Engineer: The target is a bacterial transcriptional regulator.

Target sequence: MVLTFPIPYSRSSMTTQFVTLEINLQESPAQLLQAIETGLRLSGEPLRWAITDVDLSRQKAIVEAIVIS

Starting nanobody, numbered sequentially: QVQLQESGGGLVQAGGSLRLSCAASGGTRSILVMGWFRQAPGKEREFVAASDALFGSTYYADSVRGRFTISRDNAKNTVYLEMNSLKPEDTAVYYCAAILTIRSLGLGEEQYDFWGQGTQVTVSS

The predicted pose of the binder on its target:
Amino acid sequence: MVLTFPIPYSRSSMTTQFVTLEINLQESPAQLLQAIETGLRLSGEPLRWAITDVDLSRQKAIVEAIVIS
Amino acid sequence: QVQLQESGGGLVQAGGSLRLSCAASGGTRSILVMGWFRQAPGKEREFVAASDALFGSTYYADSVRGRFTISRDNAKNTVYLEMNSLKPEDTAVYYCAAILTIRSLGLGEEQYDFWGQGTQVTVSS
């Protein structure tokens, strides 16, 4: 039998979550970026995000992201 | 799987006009950006024009501004390039390209996910 000792796992201070947000379309790229980042920070610090769709009838960008909280 | 189909290329005399079309099919997601690139023999592929669904904006390379017009029919997932006042240096293979996923707003034409097979435009003097 091979014995393995538990090593303290320093990642216990981080939690990753997958989130999907609908962000109102904005008049400029800078405003849209700010709206995306503001919305994502309600869930945690954004690690990665992408705009994966747009709903023109509702004027929403669909954002998928991974956040760290 | 999105497929892009170009049409409208051909031979035209300098000063003439052509209209290119690119229809997208095979996907269910909105195409966020549709645009055109071109590659002349011995040169790198270069950006020509694009239209986005996010801001309703159009973008042009300096070399074509004022002569080319991009337009888009979102219901048909089709983009058009009206090319006027054509010059011999516009001779190239024209490629349609599409972005379905935007990973950064810092920009970059390298973000295009899908490409058409290209259509030849030849402008004779």

Analyst: Every structure and effect on binding here comes from computation rather than experiment.

Engineer: The first candidate combines the binder mutations R29->Y, F55->K, T101->F and I102->M. What happens?

Analyst: The set is predicted to be very harmful. Originally, binder R29 and I102 hydrogen-bond to the backbone of target T52 and I51, respectively, while binder F55 covers target Q26 through P29 and L32. The variant has no reliable pose, and no single mutation can be blamed.

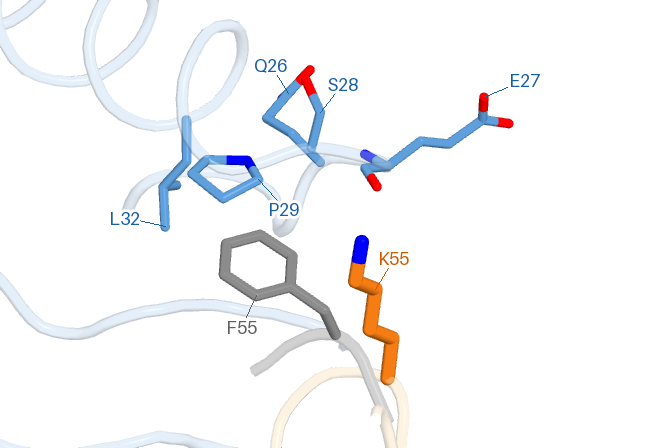
F55->K is overlaid on the earlier pose near target Q26 through P29 and L32, with the old side chain gray, the new orange and target residues blue. Throughout, dashed lines are the polar contacts of just the one model drawn; only those that persist from model to model count as bonds in the text.

Engineer: What about L100->V in CDR3?

Analyst: It is predicted to be harmless, with no gain. Either side chain only grazes target I51 and T52, though binder L54 loses its contact with target V54. The starting design remains the incumbent.

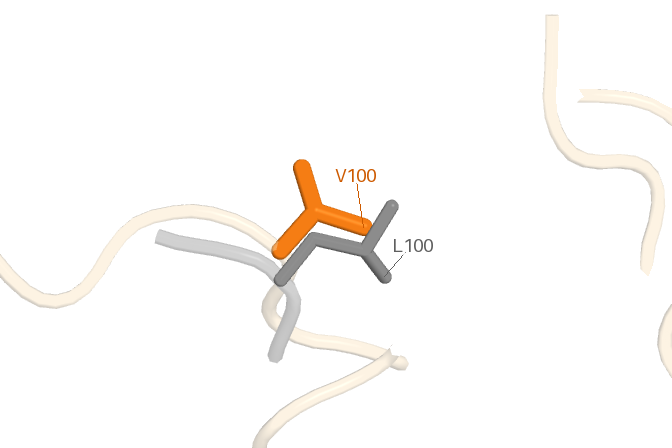
L100->V is shown with no target residue close enough to draw.

Engineer: And F55->Q in CDR2?

Analyst: The prediction is harmful. The binder can no longer be placed with confidence. Polar glutamine probably cannot replace an aromatic ring lying against target P29, L32 and the adjoining loop.

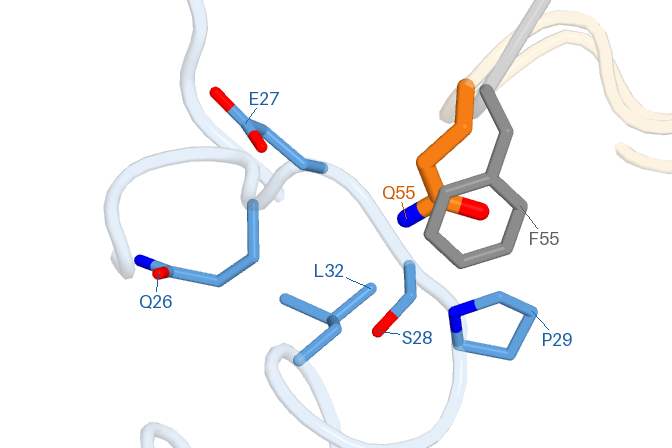
F55->Q appears with target Q26, E27, S28, P29 and L32.

Engineer: How does binder L32->M in CDR1 fare?

Analyst: It is predicted to be harmful. Leucine rests against target strand residues I51, D53 and V54, and with methionine the pose becomes uncertain. Both are hydrophobic, so leucine's branched shape may matter.

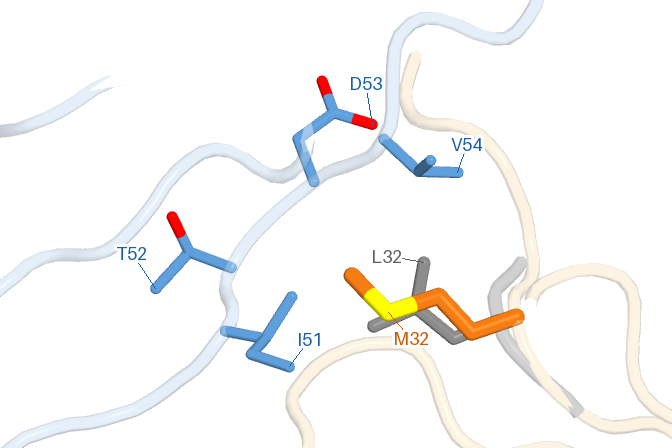
Binder L32->M is shown beside target I51 through V54.

Engineer: Suppose the binder takes S30->G, L32->V, I102->G and L105->N together.

Analyst: That is predicted to be severely harmful, and no dependable pose emerges. It removes the hydroxyl of binder S30, a residue that hydrogen-bonds to target D53 and V54, and strips hydrophobic surface facing target I51 and P29. The individual effects cannot be separated.

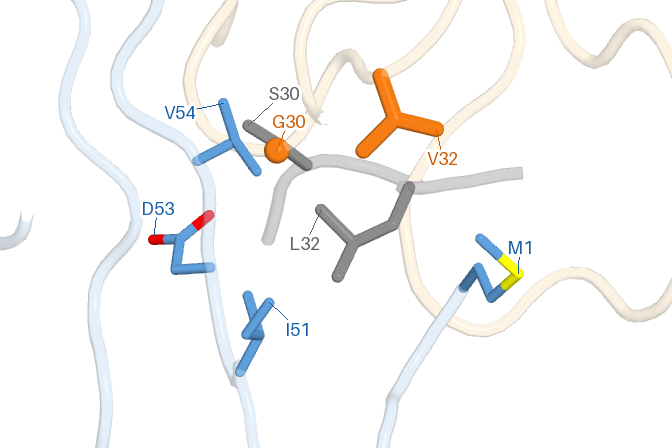
Binder L32->V and S30->G appear with target M1, I51, D53 and V54.

Engineer: What does A53->I in CDR2 do?

Analyst: It is predicted to be very helpful, and this candidate becomes the incumbent. Alanine hardly reaches target V54 and L56, whereas isoleucine settles against V54. The larger aliphatic group plausibly fills space beside that hydrophobic residue.

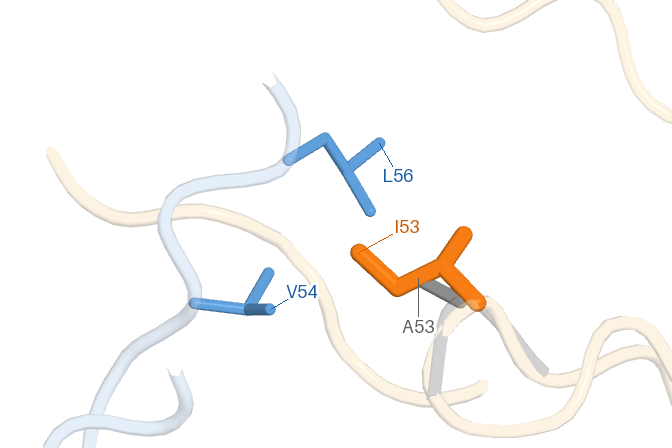
A53->I is shown with target V54 and L56.

Engineer: With that carried forward, what about R103->T in CDR3?

Analyst: Harmless but no better, by prediction, so it is not kept. Arginine skims target W49 and A50. Threonine sits more closely against A50, but binder I102 loses its packing with target I51, perhaps cancelling the gain.

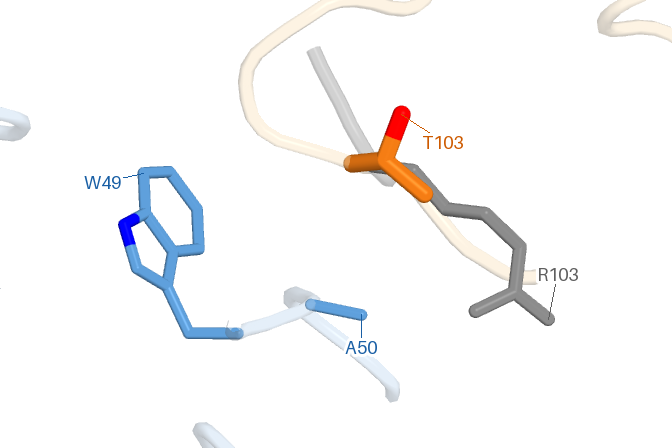
R103->T appears beside target W49 and A50.

Engineer: How does binder L100->V behave in this incumbent?

Analyst: Again it is predicted to be harmless, and the incumbent stays. Both residues remain at the fringe of target I51 and T52, which may be why size matters little.

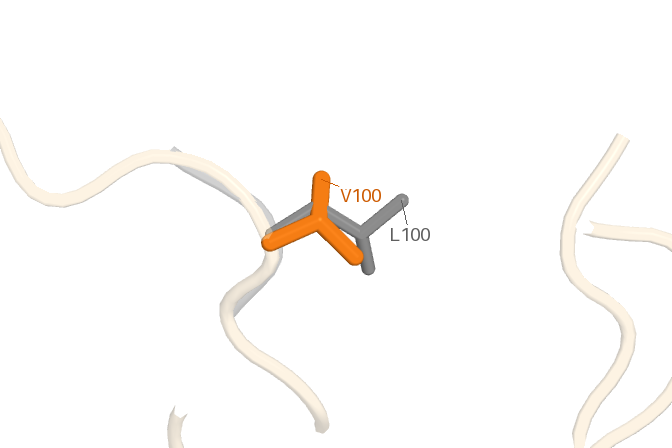
L100->V is drawn without target residues, as none is near enough.

Engineer: And V33->T in CDR1?

Analyst: The mutation is predicted to be harmless, leaving the incumbent unchanged. Neither valine nor the similarly shaped threonine makes a consistent target contact.

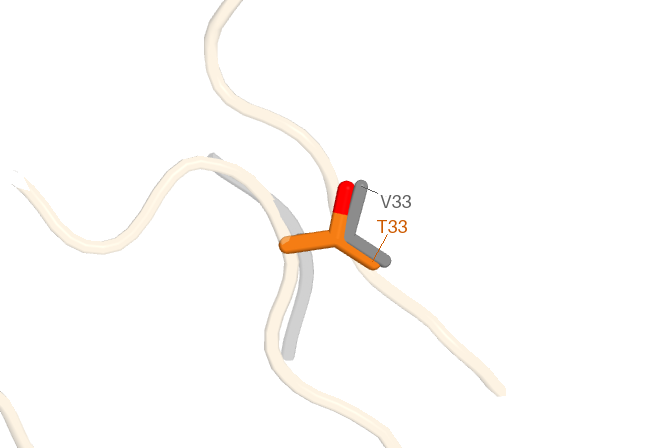
V33->T appears with no target residue within drawing range.

Engineer: What happens with binder I53->Y?

Analyst: A strongly harmful effect is predicted. Tyrosine keeps the contact with target V54 and adds L56, so the contacts alone don't explain it. Since isoleucine also beats alanine, the site may prefer intermediate bulk to a large ring.

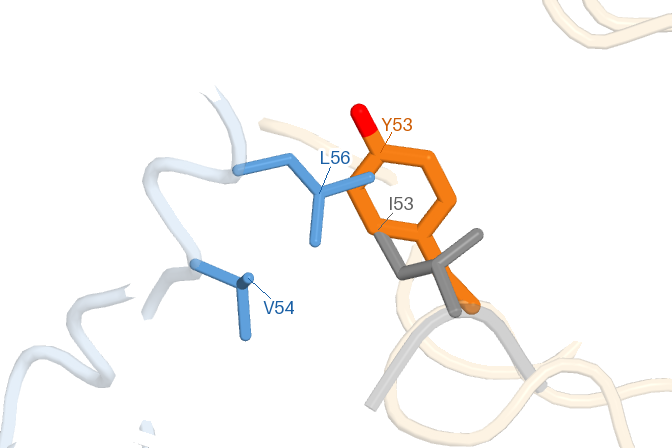
I53->Y is shown alongside target V54 and L56.

Engineer: How about R29->Q in CDR1?

Analyst: It is predicted to be harmful. Glutamine preserves the hydrogen bond to the backbone of target T52 but loses arginine's contact with target D53. A long, positive side chain probably suits that acidic neighbor better.

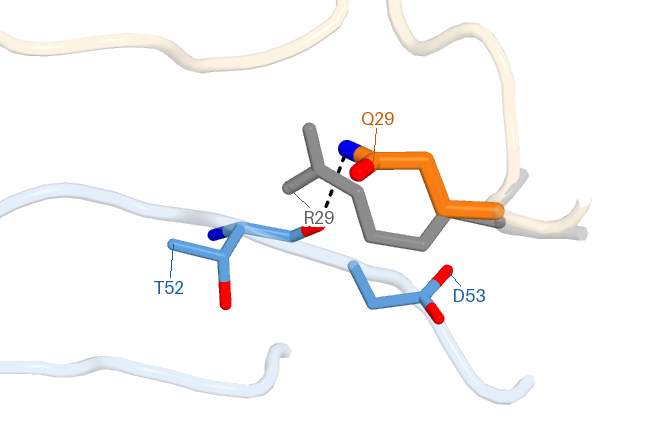
R29->Q appears with target T52 and D53.

Engineer: This candidate has binder L54->E, F55->I, T101->V and R103->F. How does it do?

Analyst: Together they are predicted to be very harmful, leaving the pose unresolved. In the incumbent, binder L54 meets target I51 and V54, and binder F55 covers the patch around target P29; the other two are peripheral. Adding charge near hydrophobic residues and losing the ring are plausible causes, but neither is isolated here.

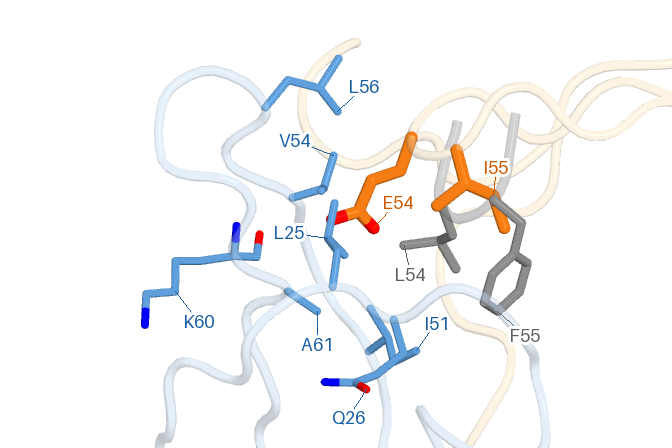
F55->I and L54->E are overlaid on the earlier pose, with target residues including L25, Q26, I51 and V54.

Engineer: And binder L54->V alone?

Analyst: That is predicted to be harmful. Leucine lies against target I51 and V54, while valine only brushes target L25, L32 and V54. It seems too short to fill the space.

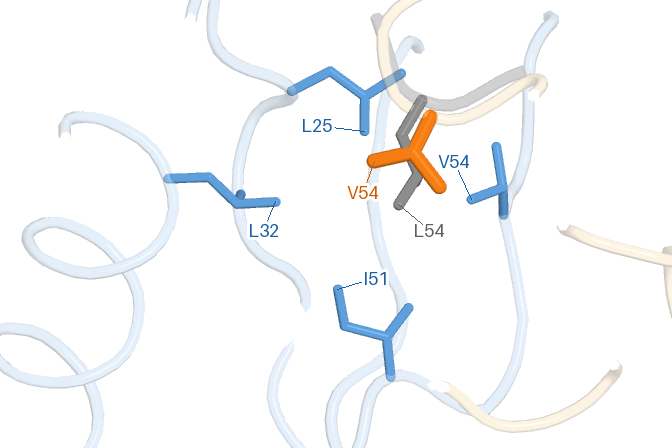
Binder L54->V is shown with target L25, L32, I51 and V54.

Engineer: What comes of S30->L in CDR1?

Analyst: A harmful result is predicted. Serine hydrogen-bonds to target D53 through both backbone and side chain, and to the backbone of target V54. Those bonds vanish, while the new leucine and binder I53 both gain contact with target L56. Hydrophobic contact apparently cannot repay the polar loss.

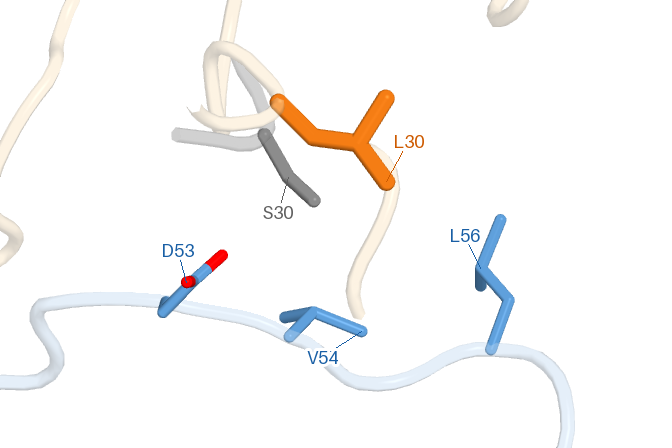
S30->L appears near target D53, V54 and L56.

Engineer: What about I102->R in CDR3?

Analyst: It is predicted to be helpful and joins the incumbent. The backbone-to-backbone hydrogen bond with target I51 survives, but isoleucine's packing there is lost. With no new contact, the gain is unexplained.

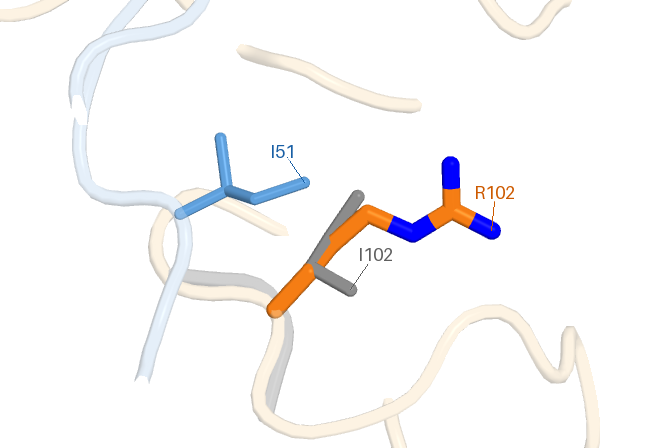
I102->R is shown with target I51.

Engineer: How do L100->V, R102->I, L105->F and Y112->F, all in CDR3, fare together?

Analyst: The combination is predicted to be helpful and becomes the incumbent. Restored binder I102 again nestles against target I51, keeping its backbone bond. At binder 105, leucine contacts target P29, L32 and L33; phenylalanine trades L33 for I51, spanning helix and strand. Binder V100 stays peripheral, and position 112 has no steady contact either way.

Elsewhere, binder F55 gains target Q26 and E27, while binder L54 loses target I51. The new ring at 105 may suit this hydrophobic surface, but no mutation can take sole credit.

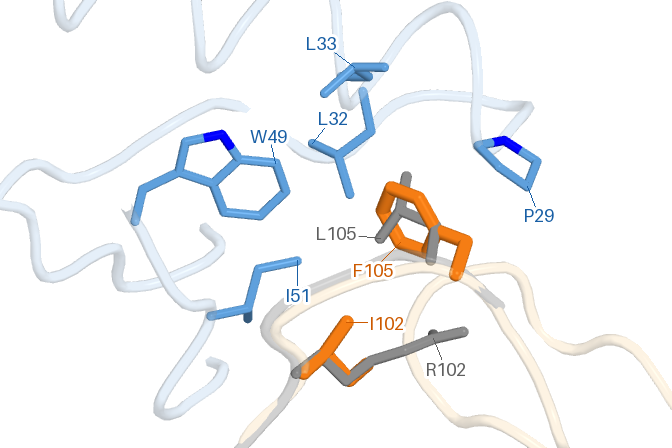
L105->F and R102->I appear with target P29, L32, L33, W49 and I51.

Engineer: And binder L32->P?

Analyst: It is predicted to be harmful, so leucine stays. Of target I51, D53 and V54, proline retains only V54. Binder S30 loses its backbone bond to target D53, and binder R29 its packing with target T52, although binder I53 gains target L56. Proline's rigid backbone may distort CDR1.

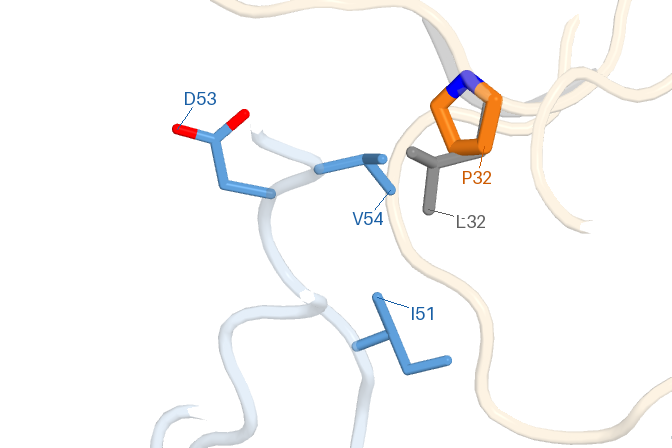
Binder L32->P is shown with target I51, D53 and V54.

Engineer: Which design is best overall?

Analyst: The incumbent carrying A53->I, L100->V, L105->F and Y112->F, which has a confident modelled interface and is predicted to bind far better than the start.

Final sequence: QVQLQESGGGLVQAGGSLRLSCAASGGTRSILVMGWFRQAPGKEREFVAASDILFGSTYYADSVRGRFTISRDNAKNTVYLEMNSLKPEDTAVYYCAAIVTIRSFGLGEEQFDFWGQGTQVTVSS

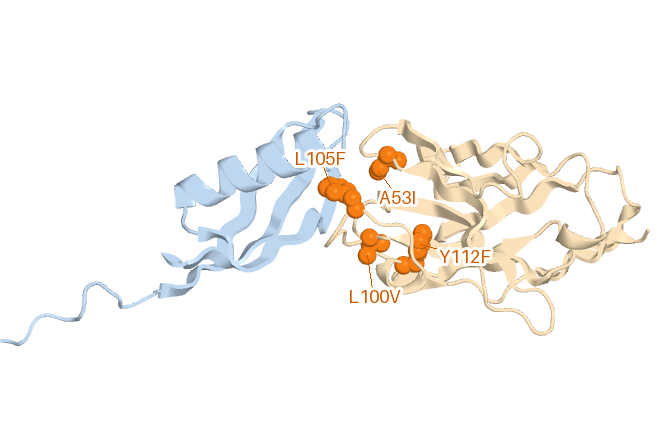
The final complex shows the target in pale blue and the binder in pale orange, with side chains that differ from the start as orange spheres.

Engineer: What does this target want from a binder?

Analyst: The predictions favor hydrogen bonds along the target strand from I51 to V54, flanked by well-fitted hydrophobic groups. On the binder, that means serine at 30 for polar bonds, arginine at 29 beside target D53, leucines at 32 and 54, and isoleucine at 53, the clearest single gain. Binder 102 supplies a backbone bond to target I51 with either isoleucine or arginine.

Around target P29 and L32, they favor phenylalanine at binder 55, and possibly at 105, where the evidence comes only from a combination. Binder 33, 100 and 103 tolerate the single mutations tried. The predictions argue against leucine at binder 30, methionine or proline at 32, tyrosine at 53, the shorter valine at 54, and glutamine at 29 or 55.